Target, the T3SS negative regulator GrlR from Alphaproteobacteria: MTIRNGLYHITVEMLDGVKGGNQGVMVVRDGTLRGGDSFFYAYGTYTCANGKWKGEVTNQEHSPTFGARPIWERKVVTIGFTGTYTDEGAETDGISLAGKQSIRFKSKLRLLVPD

Starting nanobody, numbered sequentially: EVQLVESGGGLVQPGGSLRLSCAASGRTSDIHIMAWFRQAPGQEREFVAGIFWLQKKPLYADSVRGRFTNSRDNSKNTLYLQMNSLRAEDTAVYYCAAIAFEDDDYSGKSVIRFYWGQGTLVTVSS

Co-folded model of the target and the binder:
């Protein structure tokens, strides 16, 4: 069983001590990820098997954030992630790979439009 | 558990080169990322370079991009850092880190674990 190809809603919580997170969309397709939100676009890759997936996603600023949140002062952030998936969605735990202090991320994906 | 052993540090002149090695042993099948961090006296530990182990995708801190190259030995679970054009500000203890995505049998989910080496000193001075 593999993660279903399609368009997903994604909610991302950054565990940096600031409440709130980002919401956006993510296309999951055949080992690739493409998506974004109001400020960032995202691209990456994953592997999956048996309800578990892992990979990496790079987020780049496409619209100015003016550093409104500490991690956003970095215009490019790469996140390694691991998680689980079902026929309806997925969850991840992630960690940033850049800077002096790693930041943990959690996300939830909900399938909106299957391929 | 993952054990990491760094080697290759030493004293070098500005403009010189060193090659660091980090050998991983133990439960290495769960390693997703291998990385180098460094810590200068009085500074916080900072990311230098990393590599996604399966995808072989390297990442670099801006301060070392173009001068340092991460690579892996396919046969030995060993991460290398080739450091060229060294500068005085590169002086630090360099730590190898392994980031493993391990299954938690209790929850059935994967967890992220860091393993650290003991560090190897690099001194760049005239």
């Amino acid at each position: 069983m593999t993660i279903r190809n399609g368009l997903y809603h994604i909610t991302v919580e950054m565990l940096d001590g600031v409440k709130g997170g980002n919401q956006g969309v993510m296309v999951v397709r055949d080992g690739t990820l493409r998506g974004g939100d109001s400020f960032f676009y995202a691209y990456g890759t994953y592997t999956c098997a048996n309800g578990k997936w892992k990979g990496e996603v790079t987020n780049q600023e496409h619209s100015p954030t003016f550093g409104a949140r500490p991690i956003w002062e970095r215009k490019v952030v790469t996140i390694g992630f691991t998680g689980t998936y079902t026929d309806e969605g997925a969850e991840t735990d992630g960690i940033s790979l850049a800077g002096k202090q790693s930041i943990r991320f959690k996300s939830k994906l909900r399938l909106l439009v299957p391929d | 558990e993952v054990q990491l052993v760094e080697s290759g540090g030493g004293l070098v002149q500005p403009g010189g080169s060193l090659r660091l090695s980090c050998a991983a042993s133990g439960r290495t099948s769960d390693i997703h990322i291998m990385a180098w961090f460094r810590q200068a006296p009085g500074q916080e530990r900072e990311f230098v370079a990393g590599i996604f182990w399966l995808q072989k995708k390297p990442l670099y801190a801006d301060s070392v991009r173009g001068r340092f190259t991460n690579s892996r030995d396919n046969s030995k679970n060993t991460l290398y850092l080739q450091m060229n054009s060294l500068r005085a500000e590169d002086t630090a203890v360099y730590y190898c880190a392994a980031i493993a995505f391990e299954d938690d049998d209790y929850s059935g989910k994967s967890v992220i674990r860091f393993y650290w080496g003991q560090g190897t000193l690099v001194t760049v001075s005239s």

All structures and effects on binding are computational predictions rather than measurements.

## Mutant 1: Leu54Gln

Leu54Gln, in CDR2, leaves predicted affinity about the same. Leucine only grazes target Thr47 and glutamine makes no lasting contact, so there seems to be little to lose. The starting design remains the running best.

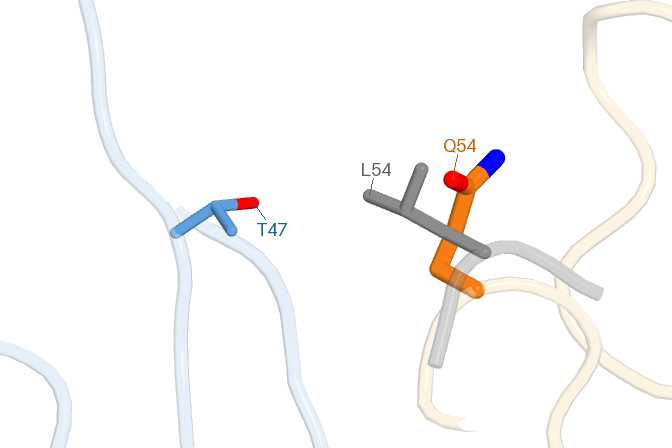
Leu54Gln beside target Thr47, with the old side chain gray, the new one orange and the target residue blue. The close-ups each come from a single predicted structure, whose polar contacts are dashed; the text follows the consensus of the predictions, so the two can differ.

## Mutant 2: Leu54Ala

Leu54Ala also ranks level with the start and is not kept. The marginal contact with target Thr47 disappears, while binder Lys57 gains a hydrogen bond to target Thr58, with no net benefit.

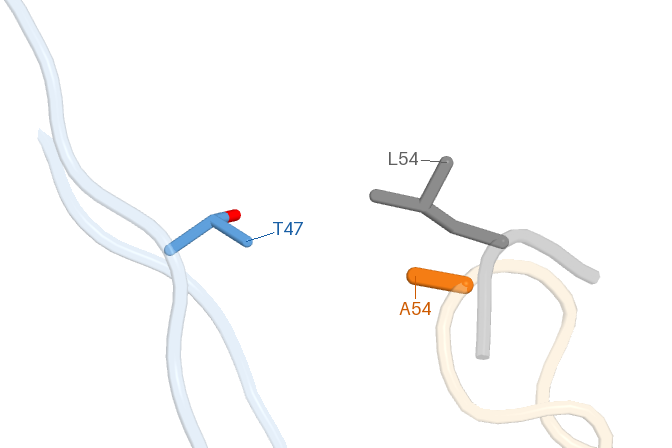
Leu54Ala beside target Thr47.

## Mutant 3: Ile112His

With Ile112His, in CDR3, predicted affinity is far lower. Isoleucine lies against target Asp93, Gly94 and Ile95, whereas the mutant cannot be placed with confidence. A polar ring probably suits this stretch of strand less well than a branched hydrocarbon.

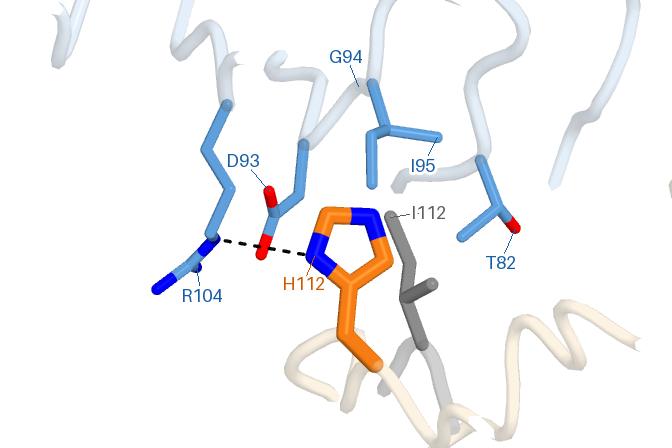
Ile112His with target Thr82, Asp93, Gly94, Ile95 and Arg104.

## Mutant 4: Ile112Asn

Ile112Asn comes out far behind in the prediction, and no reliable binding arrangement emerges. Asparagine is close to isoleucine in size, which suggests that nonpolar character matters next to target Gly94 and Ile95.

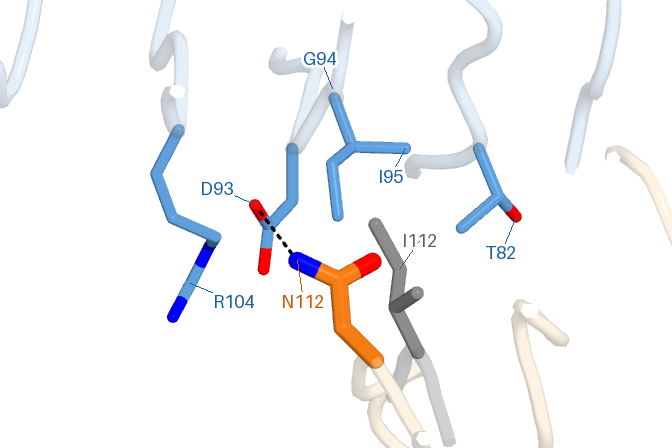
Ile112Asn with target Thr82, Asp93, Gly94, Ile95 and Arg104.

## Mutant 5: Ile33Tyr

Ile33Tyr, in CDR1, ranks far lower than the running best. Isoleucine makes a hydrophobic contact with target Leu97. The larger tyrosine may not fit there, although the modelled complex is too uncertain to show this.

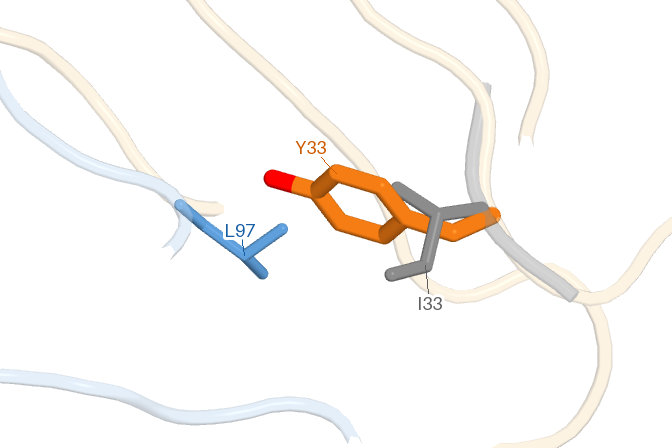
Ile33Tyr, superimposed on the earlier design's pose, with target Leu97.

## Mutant 6: Ile33Leu

Predicted affinity is lower with Ile33Leu, and the binder's placement is again unresolved. Leucine keeps isoleucine's size and hydrophobicity but branches differently. Together with the tyrosine result, this suggests that the contact with target Leu97 depends on shape.

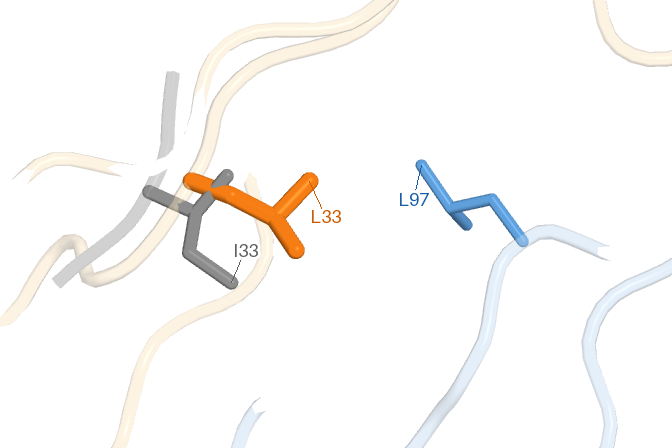
Ile33Leu with target Leu97.

## Mutant 7: Leu59Arg + Phe101Tyr

Leu59Arg + Phe101Tyr comes out behind in the prediction. In the running best, CDR2 Leu59 rests on target Thr78 and Leu97, and CDR3 Phe101 covers target Lys54, Gly80, Phe81 and Thr82. Both mutations add polarity at packed positions, but the pair yields no dependable structure, and neither can be singled out.

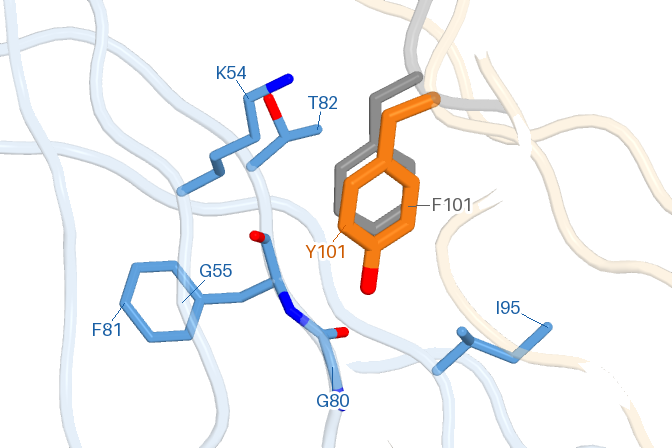
Phe101Tyr with target Lys54, Gly55, Gly80, Phe81, Thr82 and Ile95.

## Mutant 8: Trp53Phe

With Trp53Phe, in CDR2, predicted affinity is far higher, and this mutant becomes the running best. Tryptophan has no persistent target contact, while residue 53 now forms a backbone hydrogen bond with target Glu56.

Binder Phe52 also gains packing against target Ile79, binder Leu54 meets target Gly55, and framework Phe47 forms a backbone-to-backbone hydrogen bond with target Lys100. In exchange, binder His32 loses its hydrogen bond and packing with target Gly55, and binder Lys57 loses its salt bridge to target Glu56. The smaller ring plausibly acts indirectly, letting CDR2 settle against the target strand.

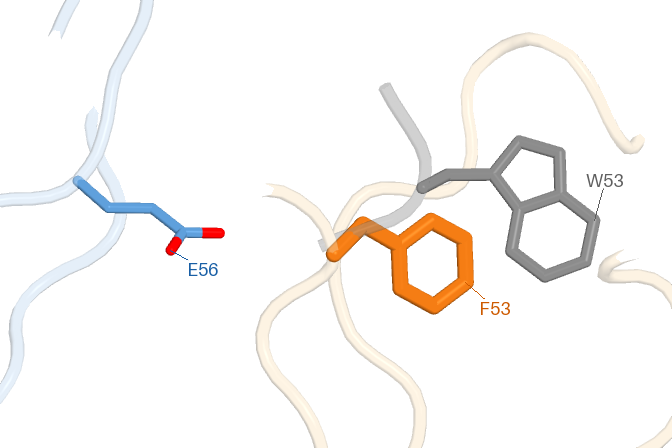
Trp53Phe with target Glu56.

## Mutant 9: Phe101Tyr + Ile112Asp

Phe101Tyr + Ile112Asp ranks far lower than the new running best, with no well-defined complex. One mutation adds a hydroxyl to the ring lying on target Lys54 and Gly80 to Thr82. The other puts a charge where isoleucine meets target Asp93 to Ile95 and Arg104. A poor fit for aspartate would agree with the earlier polar replacements at 112, but the effects are not separated.

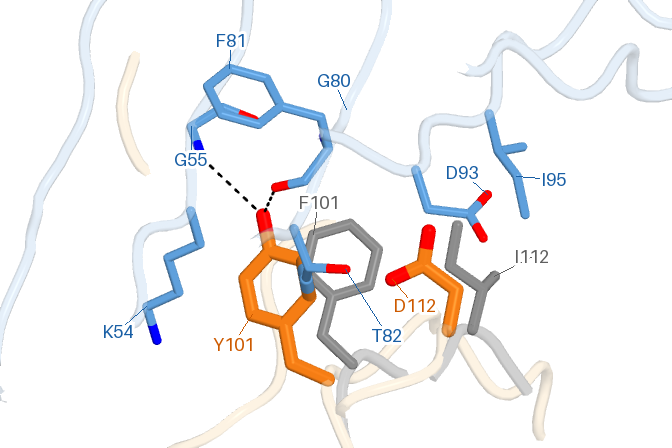
Phe101Tyr + Ile112Asp with target Lys54, Gly55, Gly80, Phe81, Thr82, Asp93 and Ile95.

## Mutant 10: Phe114Ile

Phe114Ile, in CDR3, makes little difference to predicted affinity and is not adopted. Either side chain touches target Ile95, and framework Phe37 gains contact with target Leu97. An aromatic ring appears unnecessary at 114.

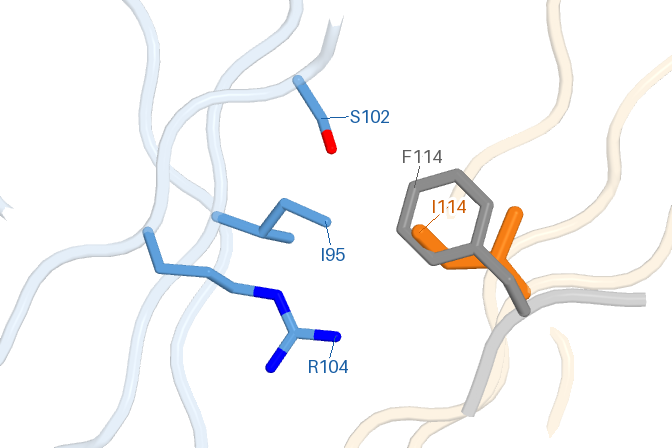
Phe114Ile with target Ile95, Ser102 and Arg104.

## Mutant 11: Ile99Tyr + Ile112Tyr

The prediction puts Ile99Tyr + Ile112Tyr far behind. Both CDR3 isoleucines lean on target Ile95, and with tyrosines the binder finds no convincing position. Crowding by the bulky rings is a reasonable explanation, though either mutation or both could be responsible.

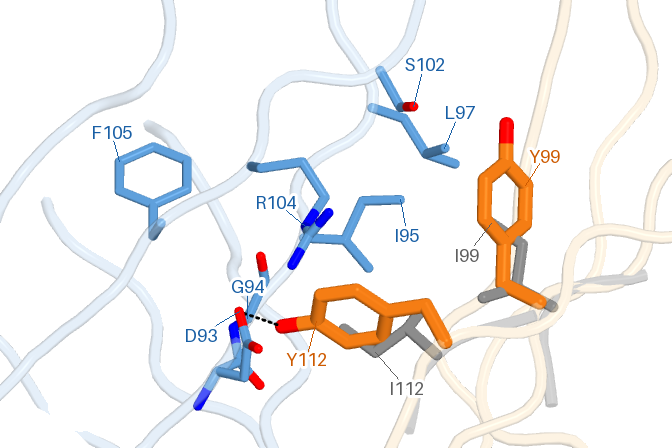
Ile99Tyr + Ile112Tyr with target Asp93, Gly94, Ile95, Leu97, Ser102, Arg104 and Phe105.

## Mutant 12: Ile99Thr

Ile99Thr gives far lower predicted affinity. Threonine keeps the branching but is shorter and carries a hydroxyl, so it probably weakens the hydrophobic contact with target Ile95. Its own contacts cannot be assigned reliably.

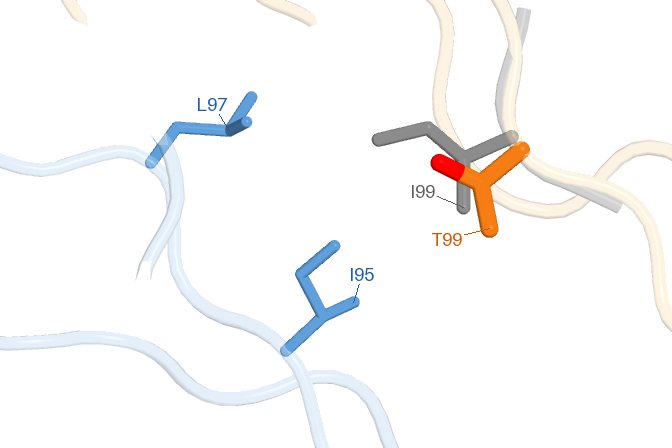
Ile99Thr, superimposed on the earlier design's pose, with target Ile95 and Leu97.

## Mutant 13: Phe101Asp

Phe101Asp ranks far lower and leaves the binding geometry uncertain. Phenylalanine spans target Lys54, Gly80, Phe81 and Thr82, where glycine's lack of a side chain likely makes room for a flat ring. A small carboxylate would cover this surface poorly, and the nearby lysine apparently does not compensate.

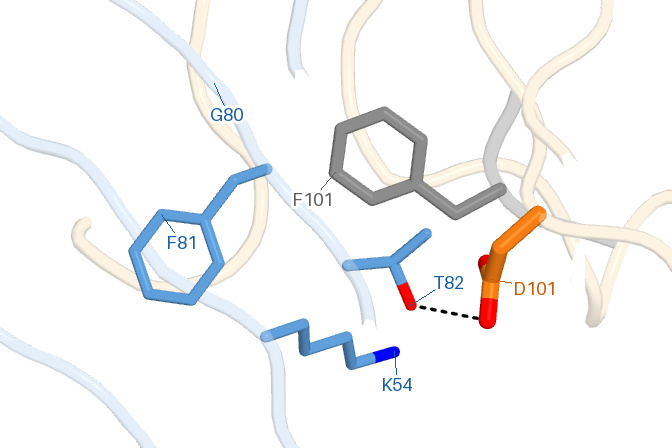
Phe101Asp with target Lys54, Gly80, Phe81 and Thr82.

## Mutant 14: His32Asn

His32Asn, in CDR1, comes out about even in the prediction, so the running best is unchanged. Histidine touches and hydrogen-bonds to target Glu56, and asparagine does the same with target Lys54. One polar contact seems to replace another of similar value.

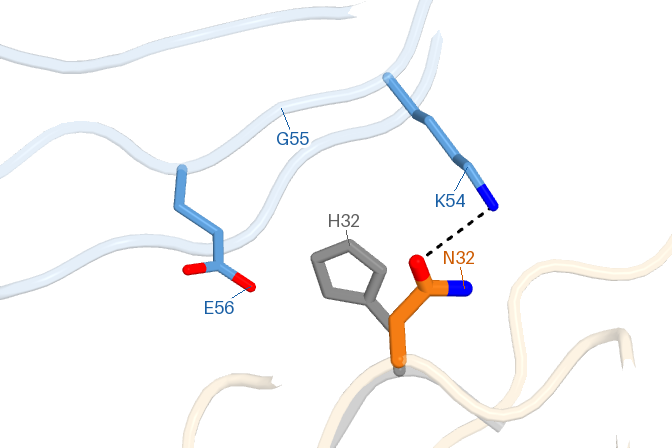
His32Asn with target Lys54, Gly55 and Glu56.

## Mutant 15: Leu54Met

Leu54Met ranks higher and is carried forward with Trp53Phe. Methionine retains leucine's packing against target Gly55 and Glu56 and the backbone hydrogen bond to Glu56, and it also reaches target Tyr46 and Thr45. Its longer, flexible side chain probably accounts for the gain. The neutral glutamine and alanine results precede Trp53Phe, when this position hardly met the target, so they are not directly comparable.

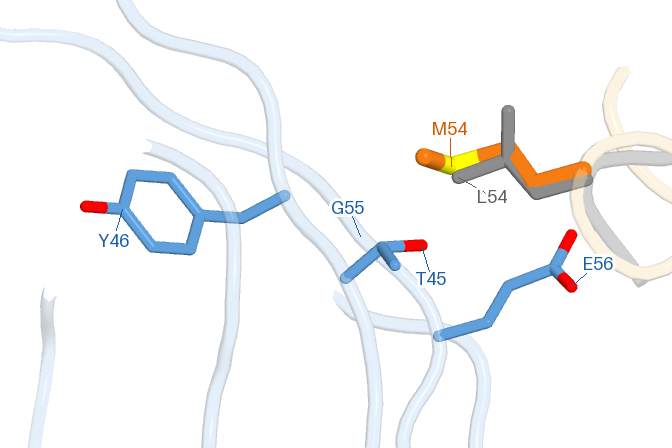
Leu54Met with target Thr45, Tyr46, Gly55 and Glu56.

## Mutant 16: His32Asn + Phe114Glu

Predicted affinity is essentially unchanged by His32Asn + Phe114Glu, and the pair is not kept. Binder His32 now only brushes target Lys54 and Glu56, while asparagine hydrogen-bonds to Lys54. Phe114 lies against target Ile95 and Ser102; glutamate keeps the Ile95 contact, hydrogen-bonds to Ser102 and forms a salt bridge with target Arg104.

Binder Phe47 also gains a backbone hydrogen bond with target Gly99, and binder Leu59 meets target Thr78. The contacts do not explain why these additions bring no advantage.

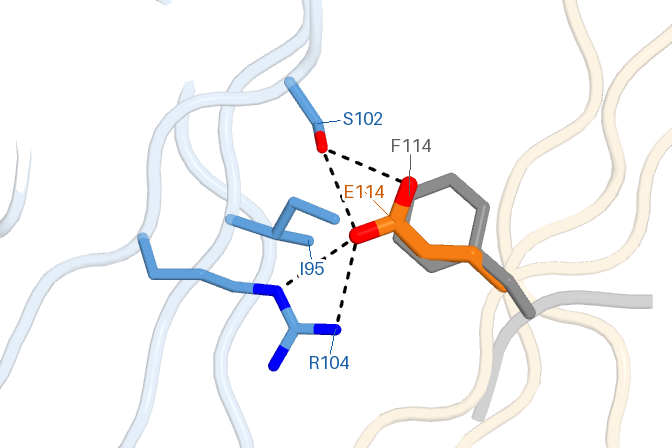
Phe114Glu with target Ile95, Ser102 and Arg104.

## Mutant 17: His32Asn + Ser110Pro

His32Asn + Ser110Pro comes out ahead in the prediction, and both mutations enter the running best. Asparagine again trades histidine's faint contacts for a hydrogen bond to target Lys54. In CDR3, serine touches only target Thr82, whereas proline lies across target Lys52, Thr82, Gly83 and Thr84. Binder Ile112 also gains contact with Thr82.

The proline ring may add packing surface and stiffen the loop. That reading fits the earlier neutral result for His32Asn, but Ser110Pro is not tested alone, so the gain belongs to the pair.

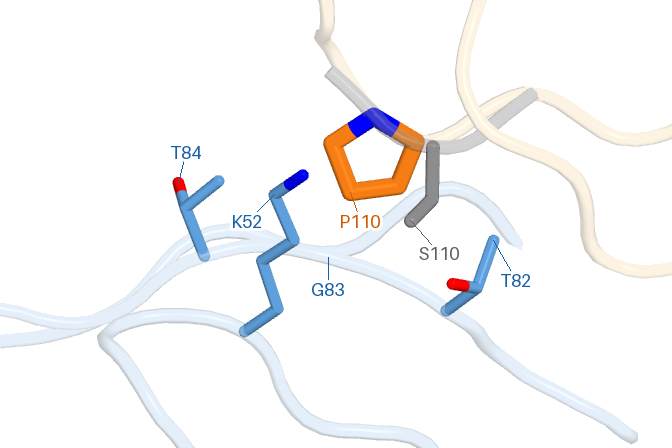
Ser110Pro with target Lys52, Thr82, Gly83 and Thr84.

## Overall best design

The best design carries His32Asn + Trp53Phe + Leu54Met + Ser110Pro. Its interface is confidently modelled, and its predicted affinity is far higher than that of the start.

Final sequence: EVQLVESGGGLVQPGGSLRLSCAASGRTSDINIMAWFRQAPGQEREFVAGIFFMQKKPLYADSVRGRFTNSRDNSKNTLYLQMNSLRAEDTAVYYCAAIAFEDDDYSGKPVIRFYWGQGTLVTVSS

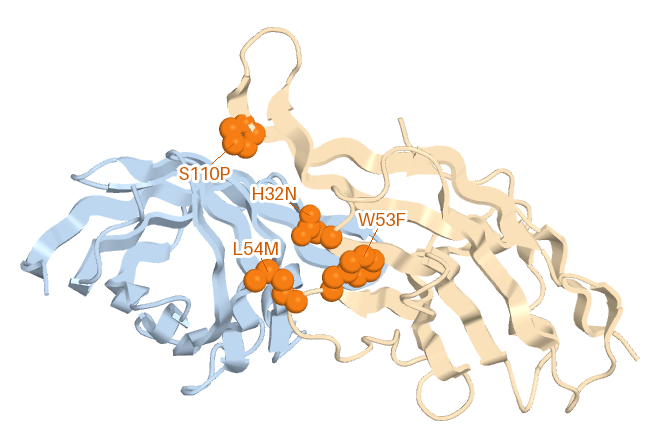
The final complex, with the target pale blue, the binder pale orange and side chains that differ from the start as orange spheres.

## What GrlR wants from a binder

The predictions favor closely fitted nonpolar side chains on the target's strands: binder Ile33 against target Leu97, Ile99 and Ile112 around target Ile95, and Phe101 over target Gly80 to Thr82. Every mutant that alters these positions ranks lower, so polar, charged or bulkier replacements are best avoided, as is even leucine at 33.

In CDR2, the predictions favor phenylalanine over tryptophan at 53, with backbone hydrogen bonds from binder residues 53 to 55 to target Glu56, and a long, flexible methionine at 54 reaching target Thr45 and Tyr46. They also favor Pro110 against target Thr82 to Thr84, in combination with Asn32. Binder positions 32 and 114 tolerate the substitutions tried, but an added hydrogen bond or salt bridge there does not ensure higher predicted affinity.